Replacements in an antibody Fv directed at a GrlR family protein

The binder covers a patch of neighbouring strands and their adjoining loops on a GrlR family regulatory protein from Shewanella algae. The strands offer small, mostly uncharged side chains, with a glutamate and a lysine to one side, and a proline-containing loop exposes its backbone for hydrogen bonding. All structures and outcomes here come from computational prediction, and real binding may differ.

The target sequence, possibly one domain of the protein: MLVDGIYKVSFGSNVGMSGQGLVTISNGSVNGGDFGYLYQGAIKESSSGLEATLNISQHDKSAQSVFGSLTNFTLVLGGTLLNDKSFNVSGAVAEQPGLQITINGFFLKPLV

The starting heavy and light variable domains: VH: EVQLVESGGGLVQPGGSLRLSCAASGFNFRLYYIHWVRQAPGKGLEWVASIVPSIGKTYYADSVKGRFTISADTSKNTAYLQMNSLRAEDTAVYYCARRPILFGDINALDYWGQGTLVTVSS VL: DIQMTQSPSSLSASVGDRVTITCRASQSIYSSLAWYQQKPGKAPKLLIYSASSLQSGVPSRFSGSRSGTDFTLTISSLQPEDFATYYCQQSYSAYGTFGQGTKVEIK

Predicted structure:
């Protein structure tokens, strides 16, 4: 069971770019971002592992995502809980499943 | 033991409706796109519609947009294709097929059902 | 909208021949292309995914390659069981567009 908290996320795409960001996770609700993008969605545990859905939107026009020029997109992700404070998920941009991503998350601090 | 079984095909008059089902088993239905692909007699494959069952996002070919609706019931591991305002050119074998979502998995329609025939004629 | 242009529409070849089938995408799809084989009365069967990766159980005489937006399926030595229709499909977008197919006839 994933502990609520502030998480660092590190991610890489199949088109060669990588990035990092921060999210809060509270009762499965995921909210956060990086310098250029907001991340909003949900993560849940199931009998087959983790499932997550994230809506990604640009908040800084000068920024590029790990997929280049995409400004708004949905990630559909599946993966595993490594322990109660870390996870690995991977998947695709729902609209363009040829664009794929891997995300590792690890706990930094509890929520207040 | 991955299985995709289509059902619901048959003979229908132009302007009529038909609902196809695709019953899935042997895999995590929520981590796959489900596609409907059709093939008219003597013709090639035509992609019709797809759905991401976990989030309900749907995509349609222009030839069926507004007439066909793809849906999924994750509790029954079943996808559906509701076909309304059917036309003679919709006559085809309709296949359902799956595509994995996960990174590093097969990026293609790796399993296909047997197909179900839909015939639209007077 | 991504269009897939497949050629030839049909070909006739002898057992042992090297056969090539080509497919061109209307835009970059990276390596997100699949090849399928379909025999009469059967569902399509996946041969190649990600442009060049061979699906499990597919004979090694099948191979795929990419140059930009041009994709090639090669059968290095045609066998009698390779009589079929072959389709490319872009797997880049959620729309799953197919090429028009290539019918391979064995002499």
């Amino acid at each position: 069971m994933l502990v609520d908290g502030i998480y660092k996320v590190s991610f890489g795409s199949n088109v060669g770019m990588s990035g990092q960001g921060l999210v809060t996770i509270s009762n499965g609700s995921v909210n956060g971002g990086d310098f250029g993008y907001l991340y909003q969605g949900a993560i849940k545990e199931s009998s087959s592992g983790l499932e997550a859905t994230l809506n990604i939107s640009q908040h800084d026009k000068s920024a590029q995502s790990v997929f280049g020029s995409l400004t708004n997109f949905t990630l559909v992700l599946g993966g595993t809980l490594l322990n109660d404070k870390s996870f690995n998920v991977s998947g695709a941009v729902a609209e363009q499943p040829g664009l794929q991503i891997t995300i590792n998350g690890f706990f930094l601090k509890p929520l207040v | 033991e991955v299985q995709l079984v289509e059902s619901g095909g048959g003979l229908v008059q132009p302007g009529g409706s038909l609902r196809l089902s695709c019953a899935a088993s042997g895999f995590n239905f929520r981590l796959y796109y489900i596609h409907w692909v059709r093939q008219a007699p003597g013709k090639g494959l035509e992609w019709v519609a797809s759905i991401v069952p976990s989030i309900g996002k749907t995509y349609y070919a222009d030839s069926v947009k507004g007439r066909f609706t793809i849906s999924a019931d994750t509790s029954k591991n079943t996808a559906y294709l509701q076909m309304n305002s059917l036309r003679a050119e919709d006559t085809a074998v309709y296949y359902c097929a799956r595509r994995p979502i996960l990174f590093g998995d097969i990026n293609a329609l790796d399993y296909w059902g047997q197909g179900t025939l839909v015939t639209v004629s007077s | 909208d991504i269009q897939m242009t497949q050629s030839p529409s049909s070909l006739s070849a002898s057992v042992g021949d090297r056969v090539t089938i080509t497919c061109r995408a209307s835009q970059s799809i990276y390596s997100s292309l699949a090849w399928y084989q379909q025999k009469p009365g059967k569902a399509p069967k996946l041969l190649i995914y990600s442009a060049s990766s061979l699906q499990s159980g597919v004979p090694s005489r099948f191979s795929g390659s990419r140059s930009g937006t041009d994709f090639t399926l090669t059968i290095s030595s045609l066998q009698p069981e390779d009589f079929a229709t072959y389709y490319c499909q872009q797997s880049y977008s959620a729309y799953g567009t197919f090429g028009q197919g290539t019918k391979v006839e064995i002499k």

Numbering runs sequentially along each chain and follows no antibody scheme. At the start, heavy CDR-H2 and CDR-H3 meet around target V76, and heavy F103 reaches target N14 and Q100 to T102. Heavy Y33, Y59 and R99, with light Y92 and A94, hold the target loop from A94 to L99. Each mutant is built on the best design so far and compared with it.

The first mutant combines heavy S54M, heavy D105S and light A94P, and it comes out behind in the prediction. In CDR-H2, the methionine reaches target E51 and T53, where serine only grazed V76. Heavy 105 has no steady contact in either form. In CDR-L3, proline rests against target E95 and P97 but, lacking an amide hydrogen, gives up alanine's backbone hydrogen bond with E95. Heavy Y33 also loses its bond to the target A94 backbone. Although light S91 gains a bond to target G98, these losses may explain the result. The starting design stays.

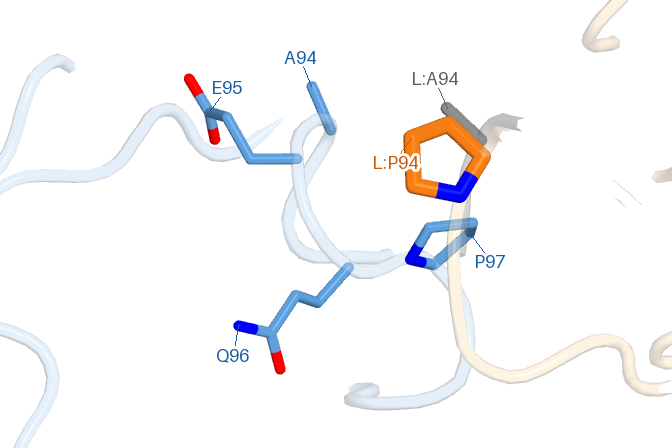
Light A94P beside target A94 to P97, with the old side chain in gray, the new one in orange and target residues in blue. Dashes in these pictures mark polar contacts in a single prediction; the discussion ignores those that don't recur across predictions.

With heavy Y33E, heavy I55L and light Y92R, the modelled interaction gets far weaker. Originally, heavy Y33 lies against target A94 and P97, heavy I55 against T53 and V76, and light Y92 against Q96, G98 and L99. The mutant cannot be placed reliably on the target, so its contacts are unknown. Exchanging both loop-binding rings for charged side chains is a plausible cause, though no replacement can be singled out, and none is kept.

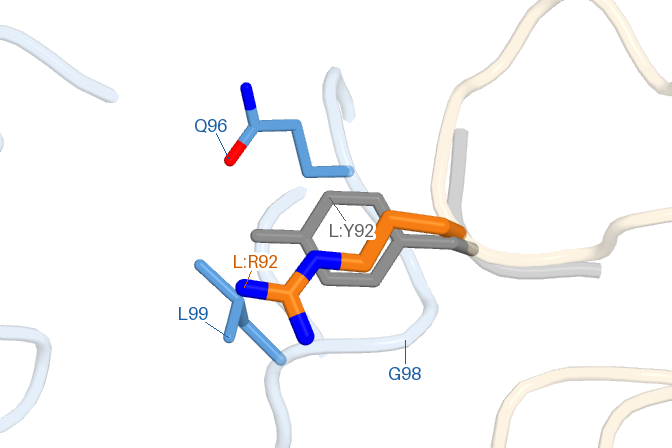
Light Y92R laid onto the earlier design's pose, near target Q96, G98 and L99.

Heavy I101N, light S32T and light Y92L together give a poorer predicted binder. The asparagine in CDR-H3 stays against target V76 and hydrogen bonds to the backbone of V76 and A92, while the threonine in CDR-L1 sits more firmly on target G98. Leucine at light 92 keeps the contacts with target G98 and L99 but loses those with Q96, including the hydrogen bond. Again light S91 gains its backbone bond and heavy Y33 loses its own. The new bonds may not repay these losses and the cost of burying a polar amide. The starting design is retained.

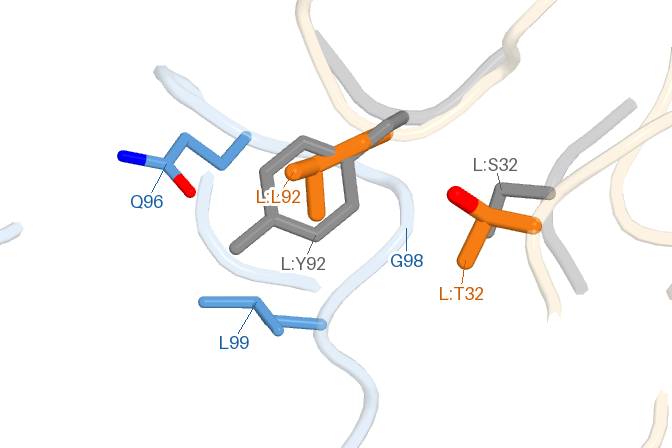
Light Y92L and light S32T with target Q96, G98 and L99.

Light Y30H leaves the prediction about level. Both rings lie against target V15, which suggests that this CDR-L1 contact does not need tyrosine in particular. The replacement is not adopted.

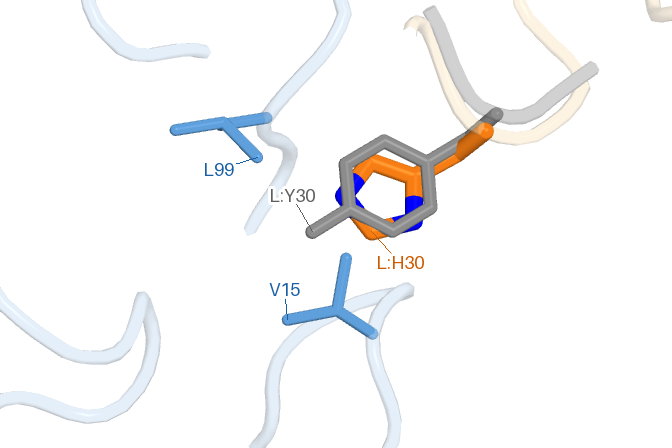
Light Y30H near target V15 and L99.

The modelled interaction weakens with heavy R30L. This CDR-H1 arginine lies along target E51 and forms a salt bridge with it, while leucine only brushes the glutamate. The salt bridge appears to be worth more than relief from the nearby positive charge of target K44, and arginine stays.

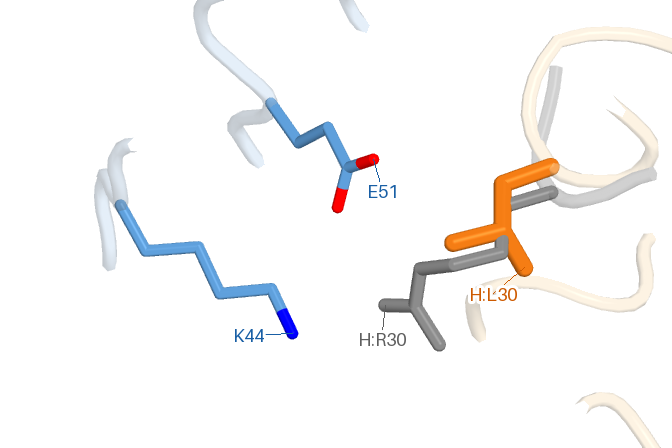
Heavy R30L with target K44 and E51.

A mutant carrying heavy R99Q, heavy I101V and light Y30L comes out ahead in the prediction. At heavy 99 in CDR-H3, glutamine gives up arginine's hydrogen bond and close contact with target P97. The smaller valine at heavy 101 keeps target V76 and adds G91. Leucine at light 30 only skims target V15, G98 and L99. Elsewhere, heavy L31 settles against target G78 and heavy Y59 loses its bond to the target A94 backbone. CDR-H3 may fit the strands better with shorter side chains, but this comparison cannot divide the credit. All three replacements enter the best design so far.

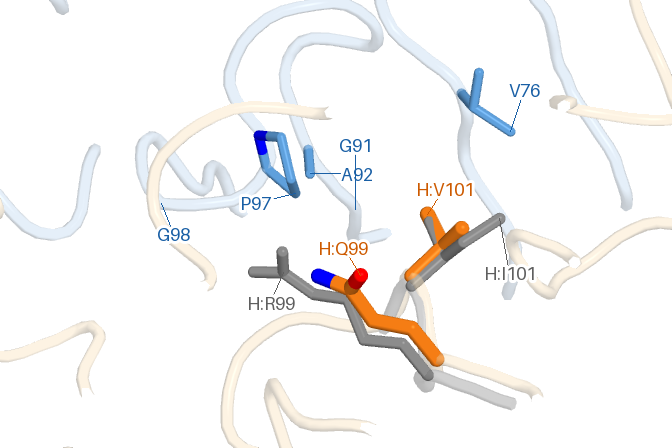
Heavy I101V and heavy R99Q with target V76, G91, A92, P97 and G98.

Heavy L31R, heavy N107T and light Y92F fall behind in the prediction. Arginine at heavy 31 trades leucine's close fit on target G78 for glancing contacts, and threonine at heavy 107 only brushes target Q100, where asparagine also brushed P97 and G98. Phenylalanine at light 92 keeps target G98 and L99 but has no hydroxyl, and the bond to Q96 disappears. Heavy Y59 regains its bond, yet heavy V101 leaves target G91 and heavy F103 leaves T102. Any of these losses could contribute, and the mutant is set aside.

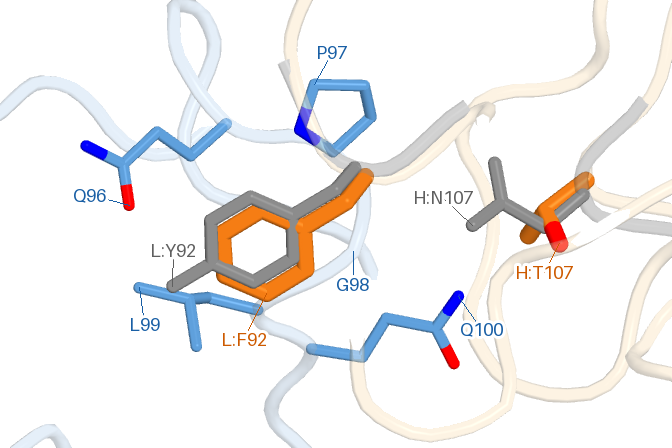
Light Y92F and heavy N107T along target Q96 to Q100.

Heavy F103Y alone makes a better predicted binder. The CDR-H3 ring still touches target N14, Q100, I101 and T102, while the backbone hydrogen bond to target S90 is not seen in this model. A hydroxyl may suit these largely polar surroundings, but it makes no evident new bond, so the contacts do not explain the gain. Tyrosine is carried forward.

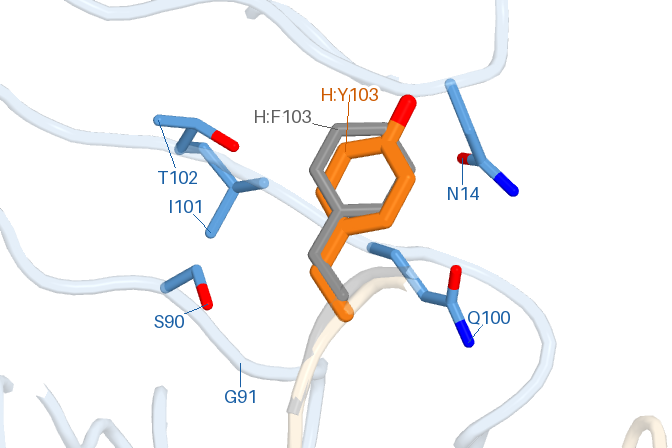
Heavy F103Y among target N14, S90, G91 and Q100 to T102.

Restoring arginine with heavy Q99R makes the modelled interaction weaker. It presses against target P97, which glutamine hardly reaches, but its original hydrogen bond does not return. A partly buried charge without a partner may cost more than the contact is worth. Glutamine stays, and the result suggests that it contributed to the earlier gain.

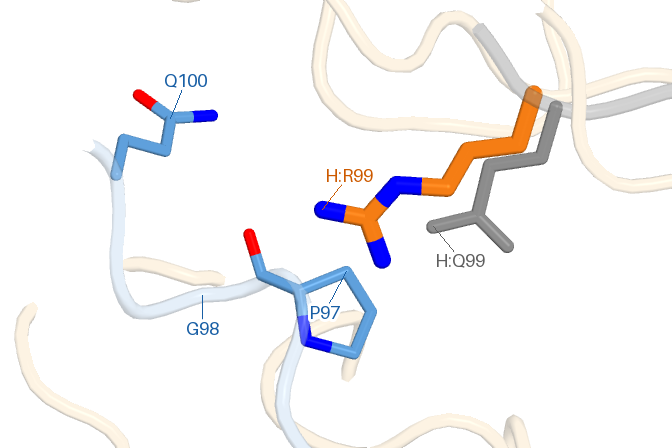
Heavy Q99R near target P97, G98 and Q100.

Light S32Y is a poorer predicted binder. Where serine only grazed target G98, tyrosine lies against G98 and Q100 and hydrogen bonds to N14. Heavy G104 and N107 gain bonds to target Q100 and P97, and heavy I55 reaches target T74. These richer contacts do not account for the outcome, though the large ring could strain the neighbouring loops. Serine is kept.

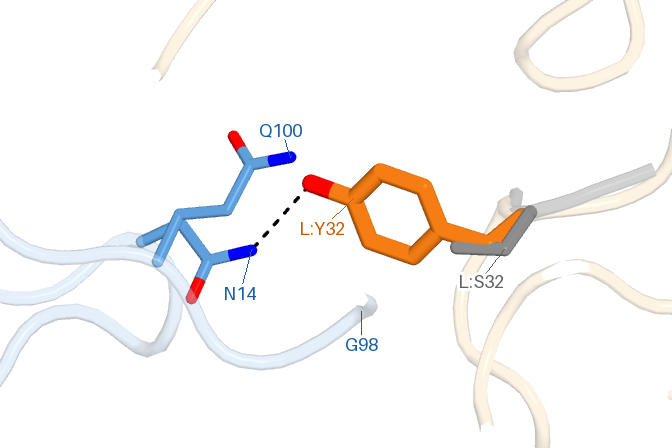
Light S32Y with target N14, G98 and Q100.

The combination of heavy N28H, K57I and Q99M comes out behind in the prediction. In CDR-H1, histidine keeps asparagine's hydrogen bond to target E51 and its contact with S48, but loses the bond to S48. In CDR-H2, isoleucine touches target T74 as lysine did, though it removes a positive charge near target E95, lysine's salt-bridge partner at the start. Methionine at heavy 99 lies against target P97, so closer contact there again comes without a gain. The cause remains unresolved, and nothing is carried forward.

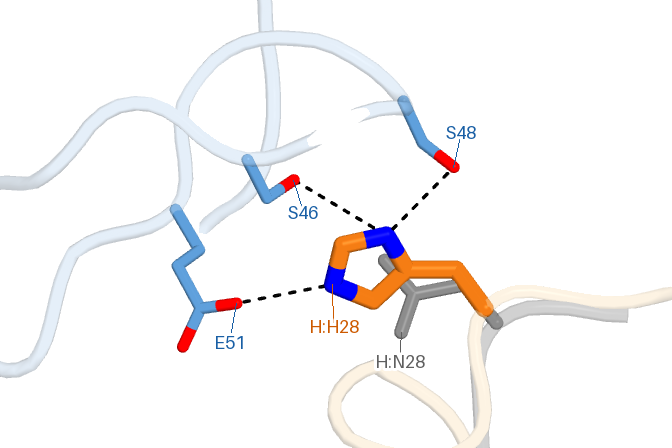
Heavy N28H beside target S46, S48 and E51.

With heavy S54M on its own, the modelled interaction gets stronger. Serine scarcely reached target V76, whereas methionine spreads over E51, T53 and V76. Its long, flexible side chain probably covers strand surface that was left open, outweighing the lost contact between heavy K57 and target T74. The first mutant's setback may therefore have come from its other replacements, although the background has changed since. Methionine joins the best design so far.

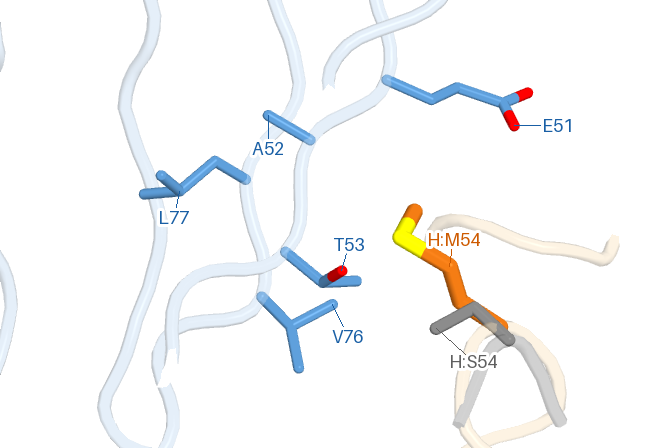
Heavy S54M with target E51, A52, T53, V76 and L77.

Heavy V101M weakens the predicted interaction. Both side chains touch target V76, and the longer one finds no further partner. This site may prefer a compact, branched residue, and valine stays.

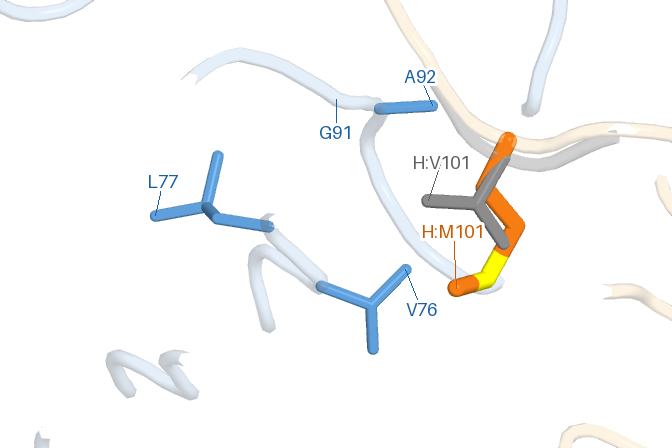
Heavy V101M near target V76, L77, G91 and A92.

Heavy L102I makes little difference to the prediction. Either isomer lies over target G78, whose lack of a side chain probably leaves room for both shapes. Leucine is retained.

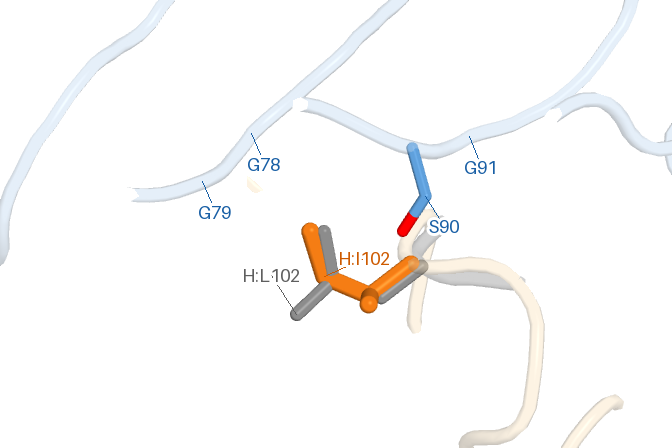
Heavy L102I with target G78, G79, S90 and G91.

The best design overall carries heavy S54M, R99Q, I101V and F103Y with light Y30L. It is a far better predicted binder than the start, and its interface is modelled with confidence, including the backbone bond from heavy Y103 to target S90.

Its sequences: VH: EVQLVESGGGLVQPGGSLRLSCAASGFNFRLYYIHWVRQAPGKGLEWVASIVPMIGKTYYADSVKGRFTISADTSKNTAYLQMNSLRAEDTAVYYCARQPVLYGDINALDYWGQGTLVTVSS VL: DIQMTQSPSSLSASVGDRVTITCRASQSILSSLAWYQQKPGKAPKLLIYSASSLQSGVPSRFSGSRSGTDFTLTISSLQPEDFATYYCQQSYSAYGTFGQGTKVEIK

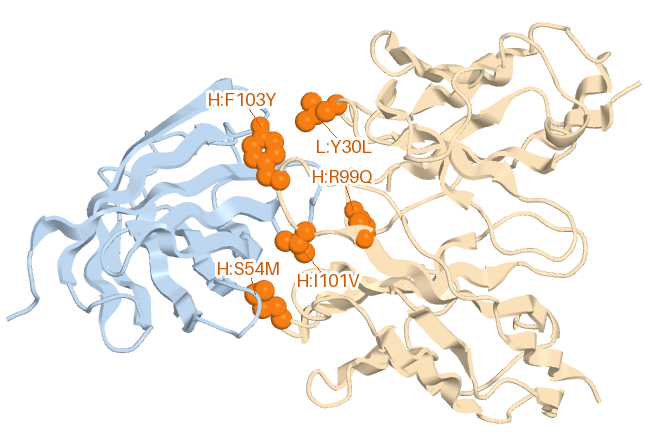
The whole final complex, with the target in pale blue, the binder in pale orange and the side chains that differ from the start as orange spheres.

On the target's strands, the predictions favor nonpolar cover around T53, V76 and G78: heavy V52 and I55, methionine at heavy 54, compact valine at heavy 101, and leucine or isoleucine at heavy 102. Beside this patch, they favor arginine at heavy 30 to pair with target E51, with heavy N28 bonding nearby, and tyrosine at heavy 103 against target N14 and Q100 to T102.

Along the target loop from A94 to L99, the favored design hydrogen bonds through heavy Y33, heavy Y59, light Y92 and the backbone of light A94. Replacements at heavy 33, light 92 and light 94 all occur in poorer predicted binders, though always alongside other changes. Light 30 appears tolerant. The predictions argue against losing the salt bridge to target E51, and against arginine at heavy 99, methionine at heavy 101 and tyrosine at light 32, even where the larger side chain makes more contact.